# Side-chain changes at a nanobody interface with helicase A859L

The nanobody covered a largely helical surface of its target, helicase A859L from Clostridium, where exposed aromatic rings lay among polar and charged side chains. All structures and binding effects described here were predicted by computation, and none was measured.

Target sequence: MNNKNGTVYFILDTTANLVKIGFTRNLKKRFKQLETSNCNLKLIYIIDNCNMDSEWSLHNYFSLDRVKGEWFKYDIPIKEWIKRDKIKKEYFKKAKNVI

Starting nanobody: QVQLVESGGGLVQAGDSLRLSCAASGRTSSRYIIGWFRQALGKEREFVAVIFVNNGNTYYTDSVKGRFTISRDNAKNTVYLQMNSLKPEDTAVYYCARYDLTEPIMSFTESEFDYWGQGTQVTVSS

Predicted complex (target, then binder):
């Protein structure tokens, strides 16, 4: 998929302390599907305007923290990356609002 | 210094197979993505396939899925692109490219990769 009309999501399982990094074109539907089998999930981050390239890259960037499938340890590498990306995302929002 | 050298291009007929090679030299122990882009005459350079060399995970653009296979020989520090069932629309200069994963890539575009080979021409006649 070449178009960037999807969302990468980070969903925390608060009891397992694991984060799912996934891709969807419909986040509301996807999250409800996940909640059907696990009520301890929290959506902690999203990245809009993505495609499957983005998910593949993130999975491999964090591969040392992978536990199983799309689930990763919620630890310093992912936490710090989310912090850096939030700062970048907030800068972009401020720049867009000024223009 | 990372250097990438492509080989294996040529003129073939539609339906033929061709294997491209990308020999890498220089820094070899980093986590990195290496892959193939192609540029047809008058068009922008486009993503074809990538491999994460540490674990062998691969990713392909839709138009080559099932026909092209990217692989790596760690001992030779060489990445291959096996191109099967070639079509005239596969005609392009094929480039090997590398990104040393300092941050996650959010798209596979020319501007995201640091190191590039010289390119090798693949021409598929109908």
């Amino acid at each position: 998929m070449n178009n960037k009309n999807g969302t990468v999501y980070f969903i925390l399982d608060t009891t397992a302390n694991l984060v799912k990094i996934g891709f969807t074109r419909n986040l509301k539907k996807r999250f409800k599907q996940l909640e059907t089998s696990n009520c301890n999930l929290k959506l902690i981050y999203i990245i809009d305007n993505c495609n499957m390239d983005s998910e593949w890259s993130l999975h491999n960037y964090f591969s040392l923290d992978r536990v199983k499938g799309e689930w990763f340890k919620y630890d310093i590498p992912i936490k710090e990356w989310i912090k850096r990306d939030k700062i970048k995302k907030e800068y972009f929002k401020k720049a867009k609002n000024v223009i | 210094q990372v250097q990438l050298v492509e080989s294996g291009g040529g003129l073939v007929q539609a339906g033929d197979s061709l294997r491209l090679s990308c020999a890498a030299s220089g820094r070899t122990s980093s986590r990195y993505i290496i892959g193939w882009f192609r540029q047809a005459l008058g068009k922008e350079r486009e993503f074809v396939a990538v491999i994460f060399v540490n674990n062998g995970n691969t990713y392909y653009t839709d138009s080559v899925k099932g026909r092209f296979t990217i692989s790596r020989d760690n001992a030779k520090n060489t990445v291959y692109l096996q191109m099967n069932s070639l079509k005239p629309e596969d005609t392009a200069v094929y480039y090997c490219a590398r990104y040393d994963l300092t941050e996650p890539i959010m798209s596979f575009t020319e501007s995201e990769f640091d190191y590039w080979g010289q390119g090798t021409q693949v021409t598929v006649s109908s």

Residues are numbered sequentially along each chain, without an antibody numbering scheme. CDR2 initially lay against target Trp56 and Asn60, CDR3 extended from target Asp53 to Trp81 and Arg84, and CDR1 reached target Tyr61. Each step modified the running best and was compared with it.

## Step 1: Phe52Ile + Thr102Ser + Ile105Tyr

Predicted binding deteriorated sharply after Phe52Ile + Thr102Ser + Ile105Tyr. Binder Phe52 had rested against target Trp56 and Asn60, while the backbones of binder residues 102 and 105 had hydrogen-bonded to target Tyr61 and Ser57, respectively. The variant could not be placed reliably, and no single change could be blamed.

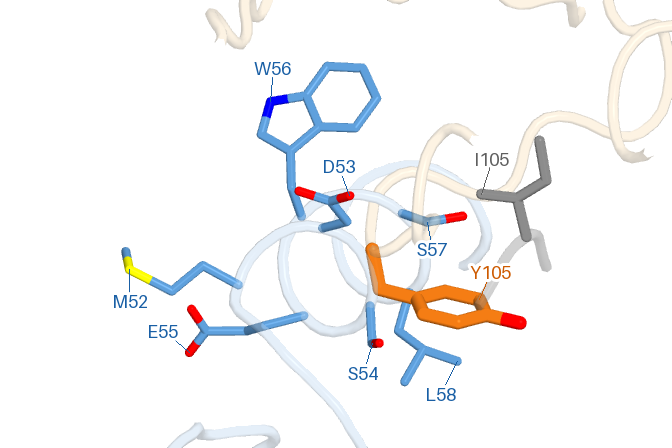
Ile105Tyr overlaid on the earlier pose near target Ser57, with the old side chain gray, the new one orange and target residues blue. In every panel, a dashed line is a polar contact in that particular model; the text counts only contacts that most of the models share.

## Step 2: Phe108Lys

Taken on its own, Phe108Lys appeared to disfavor predicted binding strongly. In CDR3, Phe108 had packed against target Asp53 and Trp56, its backbone hydrogen-bonding to Asp53. Lysine yielded no dependable pose, suggesting that a positive charge near the aspartate could not replace nonpolar packing.

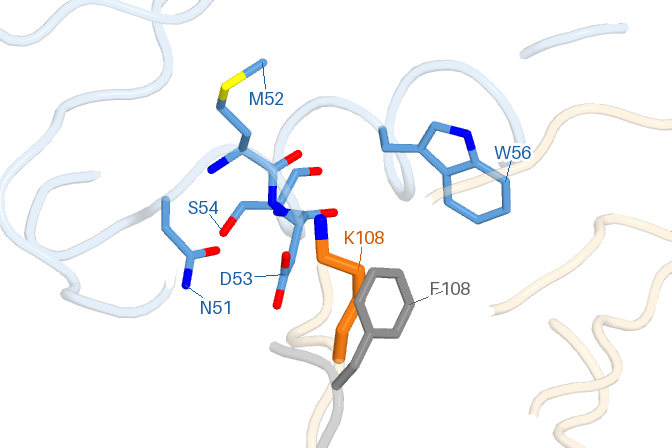
Phe108Lys overlaid on the earlier pose beside target Asp53 and Trp56.

## Step 3: Glu103Asp

With Glu103Asp, the binder was expected to track the running best closely. The shorter CDR3 acid kept the salt bridge to target Arg84 but lost the hydrogen bond to target Trp81, and binder Met106 stopped packing against target Ser54. These contacts seemed dispensable, but the change was not retained.

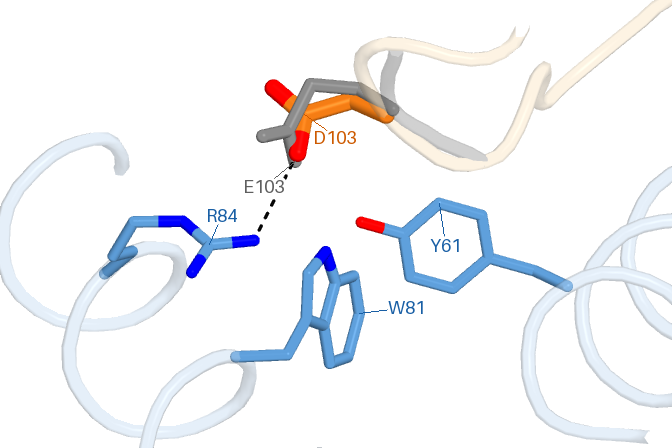
Glu103Asp with target Tyr61, Trp81 and Arg84.

## Step 4: Phe108Arg

Modelled binding fell steeply after Phe108Arg. The phenyl ring's packing on target Asp53 and Trp56 gave way to an uncertain pose. As with lysine, the likely difficulty was a strongly hydrated charge at a site suited to a hydrophobic group.

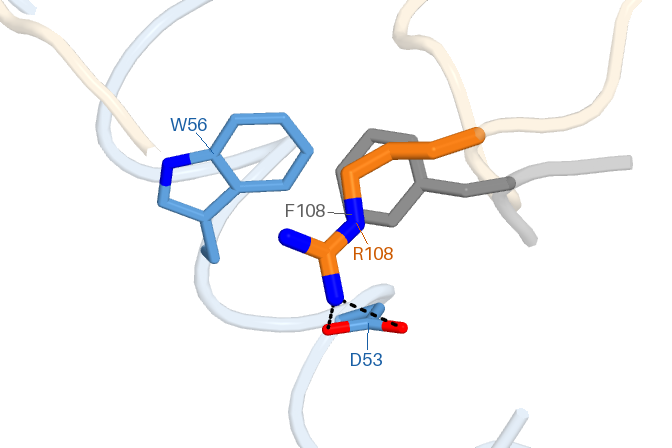
Phe108Arg with target Asp53 and Trp56.

## Step 5: Thr58Ile + Thr102Ile + Glu103Asp

Taken together, Thr58Ile + Thr102Ile + Glu103Asp appeared to weaken predicted binding. Binder Thr58 and Thr102 had made backbone hydrogen bonds to target Trp56 and Tyr61, respectively, but no trustworthy pose emerged for the variant. Since Asp103 alone had been tolerated, suspicion fell on the isoleucines or on the combination.

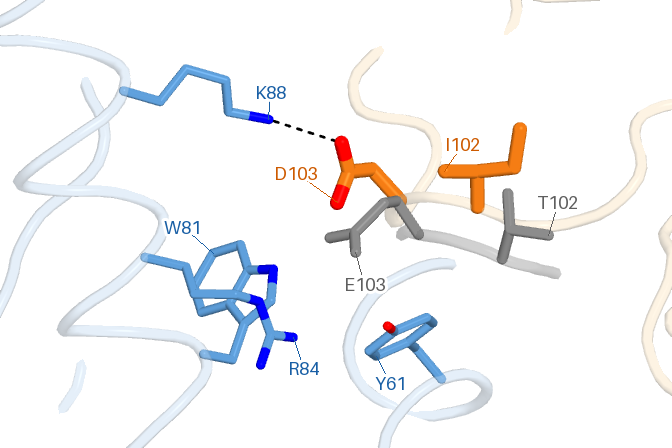
Glu103Asp and Thr102Ile near target Tyr61, Trp81 and Arg84.

## Step 6: Phe52Asn + Thr58Ala + Thr102Ile

Carrying Phe52Asn + Thr58Ala + Thr102Ile, the binder was predicted to outbind the running best. Binder Asn52 gave up the ring's contact with target Trp56 but packed against and hydrogen-bonded to target Asn60, which lost its bonds to binder Asn55 and Asn57. Binder Ala58 and Ile102 preserved their backbone bonds. A polar partner plausibly suited the target's amide, although no change was isolated. All three were carried forward.

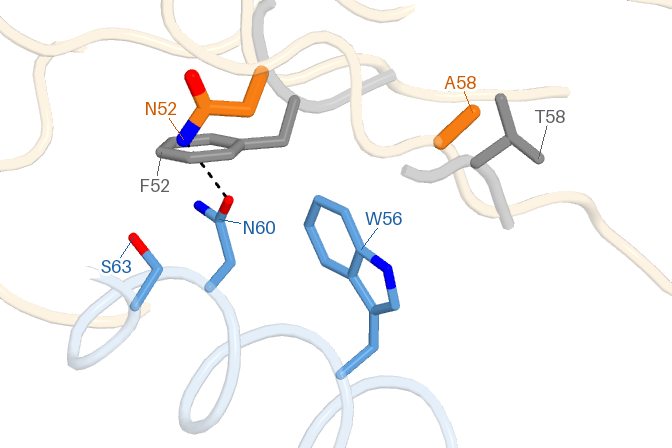
Phe52Asn and Thr58Ala with target Trp56, Asn60 and Ser63.

## Step 7: Phe108Met

Computed binding remained comparable after Phe108Met. Methionine reproduced the packing on target Asp53 and Trp56 and the backbone bond to Asp53, although binder Leu101 and Met106 lost packing on target Tyr61 and Ser54, respectively. Hydrophobic bulk apparently sufficed without aromaticity. Phe108 was kept.

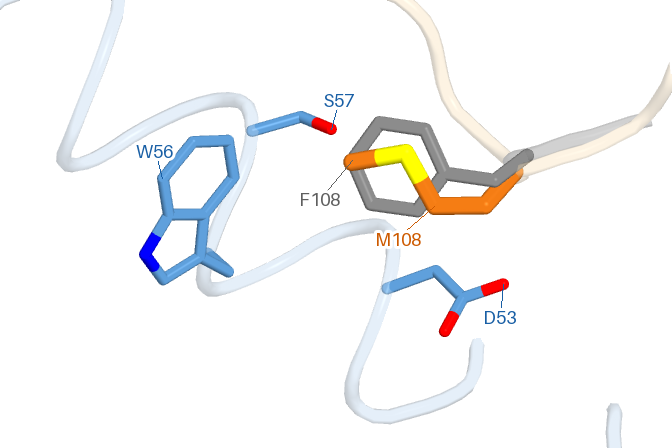
Phe108Met with target Asp53, Trp56 and Ser57.

## Step 8: Ile33Gly

By itself, Ile33Gly appeared highly unfavorable to predicted binding. In CDR1, Ile33 had only grazed target Asn60; glycine made no persistent contact, and binder Asn57 regained its bond to Asn60. These contacts did not explain the decline. The isoleucine may have supported the neighboring binding loops.

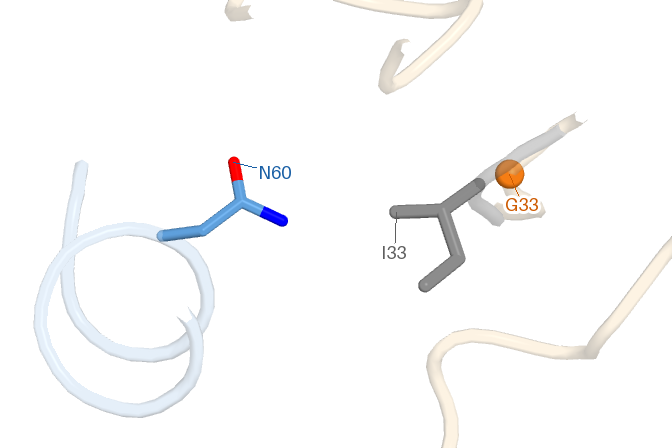
Ile33Gly beside target Asn60.

## Step 9: Ala58Thr + Glu103Thr + Ile105Pro

With Ala58Thr + Glu103Thr + Ile105Pro, expected binding stayed close to that of the running best. Binder Thr58 kept its backbone bond, but Thr103 lost the links to target Trp81 and Arg84 and merely brushed target Tyr61. Binder Pro105 added packing on target Ser57, while binder Asn55 and Asn57 bonded to target Asn60, with Asn57 also packing on target Trp56. Gains and losses may have cancelled, and the set was not adopted.

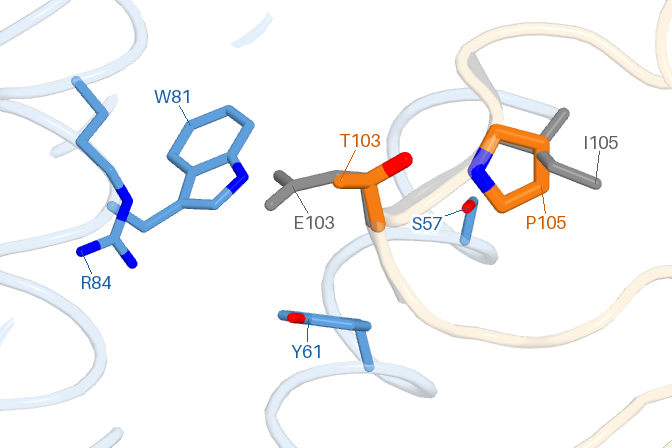
Glu103Thr and Ile105Pro with target Ser57, Tyr61, Trp81 and Arg84.

## Step 10: Asn57Asp + Pro104Asn + Ile105Thr

Predicted binding worsened greatly after Asn57Asp + Pro104Asn + Ile105Thr, and the pose became uncertain. Binder Asn57 had made only marginal contact with target Trp56, and Ile105 had bonded through its backbone, whereas Pro104 had nestled among target Leu58, Tyr61 and Trp81. A polar amide in that hydrophobic cluster was a plausible, unproven cause.

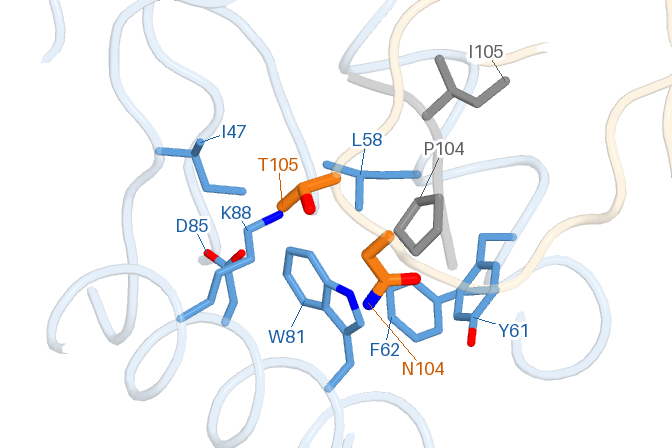
Pro104Asn and Ile105Thr overlaid on the earlier pose near target Leu58, Tyr61 and Trp81.

## Step 11: Arg31Gln + Tyr59Phe + Glu103Tyr

As a group, Arg31Gln + Tyr59Phe + Glu103Tyr appeared to disfavor modelled binding heavily. The changes removed the guanidinium of binder Arg31, which had bonded to the backbone of target Asn60 and Tyr61, the hydroxyl of binder Tyr59 beside target Asp53, and the charge paired with target Arg84. With no credible pose, their separate costs remained unknown.

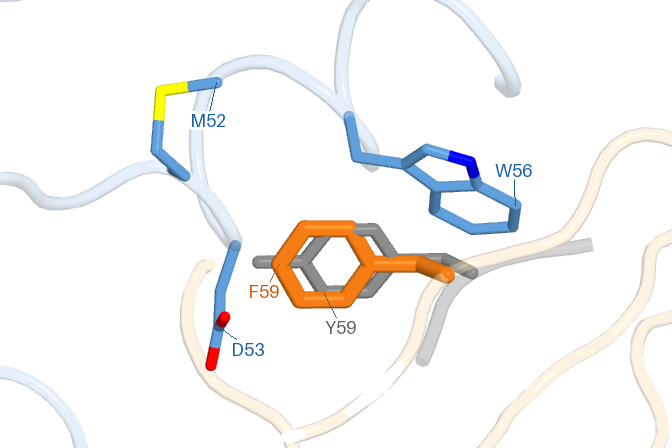
Tyr59Phe with target Met52, Asp53 and Trp56.

## Step 12: Ile105Pro

With Ile105Pro alone, the binder was expected to outbind the running best. Proline retained the backbone bond to target Ser57 and added packing against it, as did binder Phe108. The compact ring may have fitted closely while stiffening CDR3. This suggested that the accompanying changes in step 9 had offset a benefit. Pro105 was carried forward.

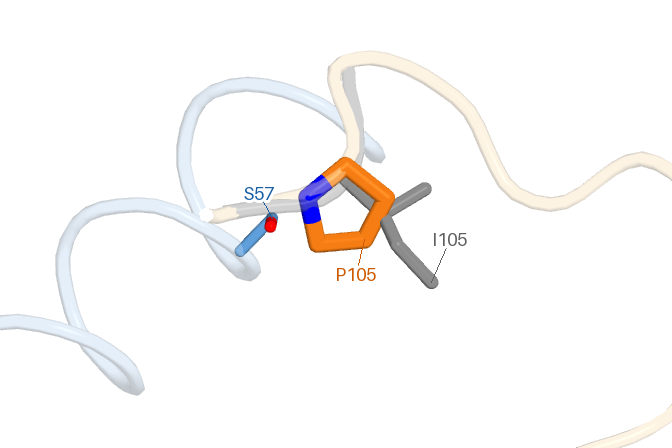
Ile105Pro beside target Ser57.

## Step 13: Asn55Gly + Asn57Ser + Phe108Pro

Computed binding deteriorated severely after Asn55Gly + Asn57Ser + Phe108Pro, leaving no reliable pose. The CDR2 asparagines had only skimmed target Ser63 and Trp56, whereas binder Phe108 had packed on target Asp53, Trp56 and Ser57. Proline lacks both that reach and a backbone NH, making it the likeliest cause, though it was not tested alone.

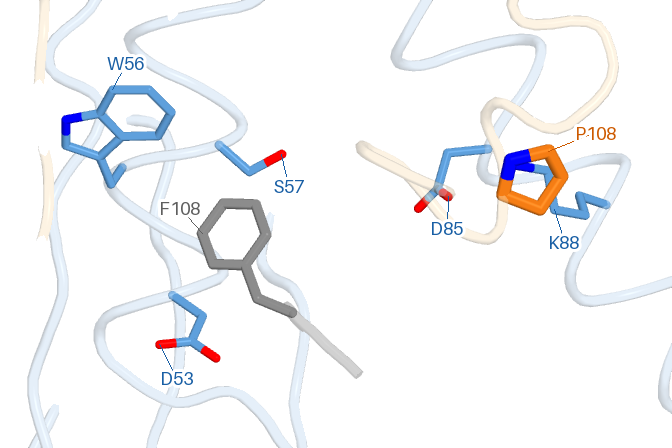
Phe108Pro overlaid on the earlier pose near target Asp53, Trp56 and Ser57.

## Step 14: Tyr59Trp

On its own, Tyr59Trp appeared neutral for predicted binding. The indole kept the CDR2 packing on target Met52, Asp53 and Trp56 and still hydrogen-bonded to Asp53, though no longer to its backbone. Binder Ala58 regained a backbone bond to target Trp56, while binder Phe108 lost its Asp53 bond and Ser57 packing. Either aromatic donor seemed adequate, and Tyr59 stayed.

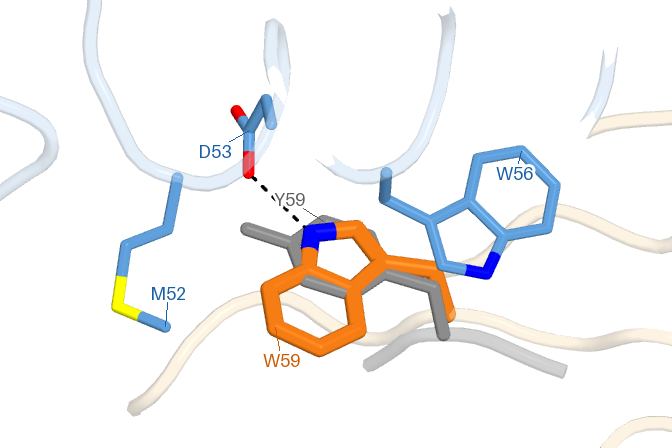
Tyr59Trp with target Met52, Asp53 and Trp56.

## Step 15: Pro105His

With Pro105His, the binder was predicted to underperform the running best by a wide margin. Proline's close contact with target Ser57 gave way to an unresolved pose. Because isoleucine had also been accommodated, lost rigidity seemed an incomplete explanation; the broad, polar imidazole probably fitted poorly.

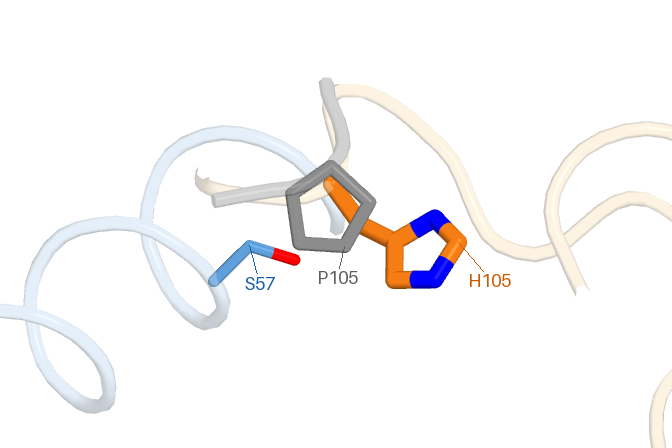
Pro105His beside target Ser57.

## Step 16: Asn52Asp

Modelled binding improved after Asn52Asp. Aspartate preserved the packing and hydrogen bond with target Asn60. Binder Asn55 and Asn57 now bonded to Asn60 too, and Asn55 also to target Ser63, although binder Phe108 lost its packing on target Ser57. The carboxylate, a strong hydrogen-bond acceptor, may have organized this CDR2 network. Asp52 was carried forward.

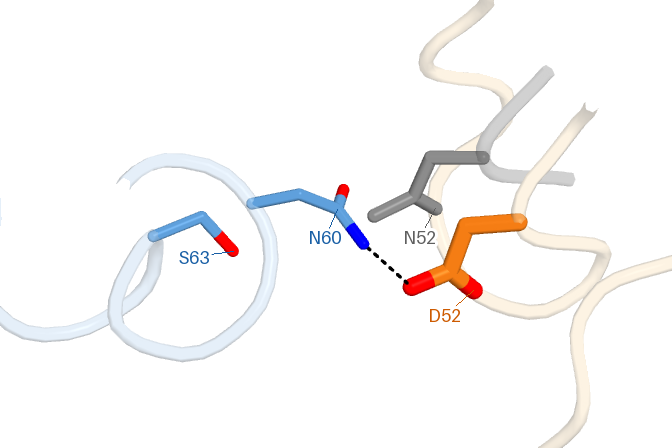
Asn52Asp with target Asn60 and Ser63.

## Step 17: Glu103Asp

Taken alone in this background, Glu103Asp again appeared neutral for predicted binding. The salt bridge to target Arg84 survived and the bond to target Trp81 did not. Binder Arg31 gained packing on target Tyr61, while binder Phe108 lost its backbone bond to target Asp53. Chain length seemed to matter little, and Glu103 was kept.

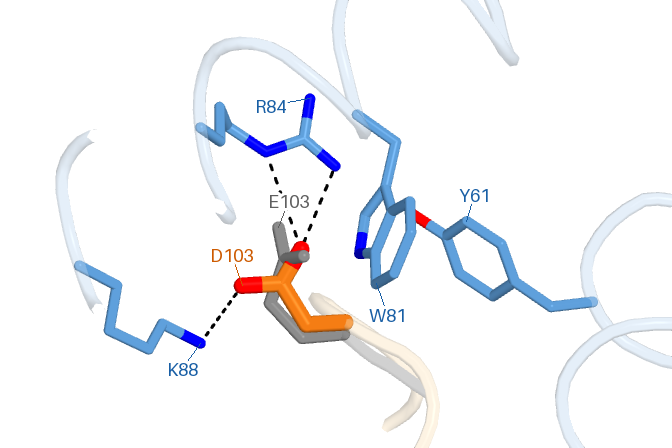
Glu103Asp with target Tyr61, Trp81 and Arg84.

## The resulting design and what the target favored

The best design, from step 16, differed from the start by Phe52Asp + Thr58Ala + Thr102Ile + Ile105Pro. It had a confidently modelled interface and was predicted to bind far better than the starting nanobody.

Final nanobody: QVQLVESGGGLVQAGDSLRLSCAASGRTSSRYIIGWFRQALGKEREFVAVIDVNNGNAYYTDSVKGRFTISRDNAKNTVYLQMNSLKPEDTAVYYCARYDLIEPPMSFTESEFDYWGQGTQVTVSS

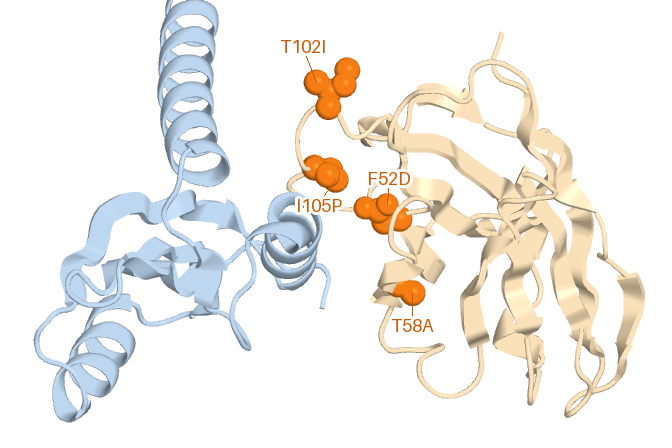
The whole final complex, with the target pale blue, the binder pale orange and side chains differing from the start as orange spheres.

In CDR2, the predictions favored aspartate at binder position 52, joining Asn55 and Asn57 around target Asn60, and an aromatic hydrogen-bond donor at 59 against target Asp53 and Trp56. In CDR3, they favored proline at 105 against target Ser57 and phenylalanine or methionine at 108 against target Trp56. Either acid at 103 paired with target Arg84, although its necessity was not established.

Binder positions 58 and 102 engaged the target through their backbones, and their side-chain preferences were not separated. Binder Arg31, Pro104 and Met106 also carried the interface, with the latter two covering the hydrophobic patch around target Leu58, but none was changed alone. The predictions argued most clearly against a positive charge at binder position 108, histidine at 105 and glycine at 33, where even a residue with little target contact appeared important.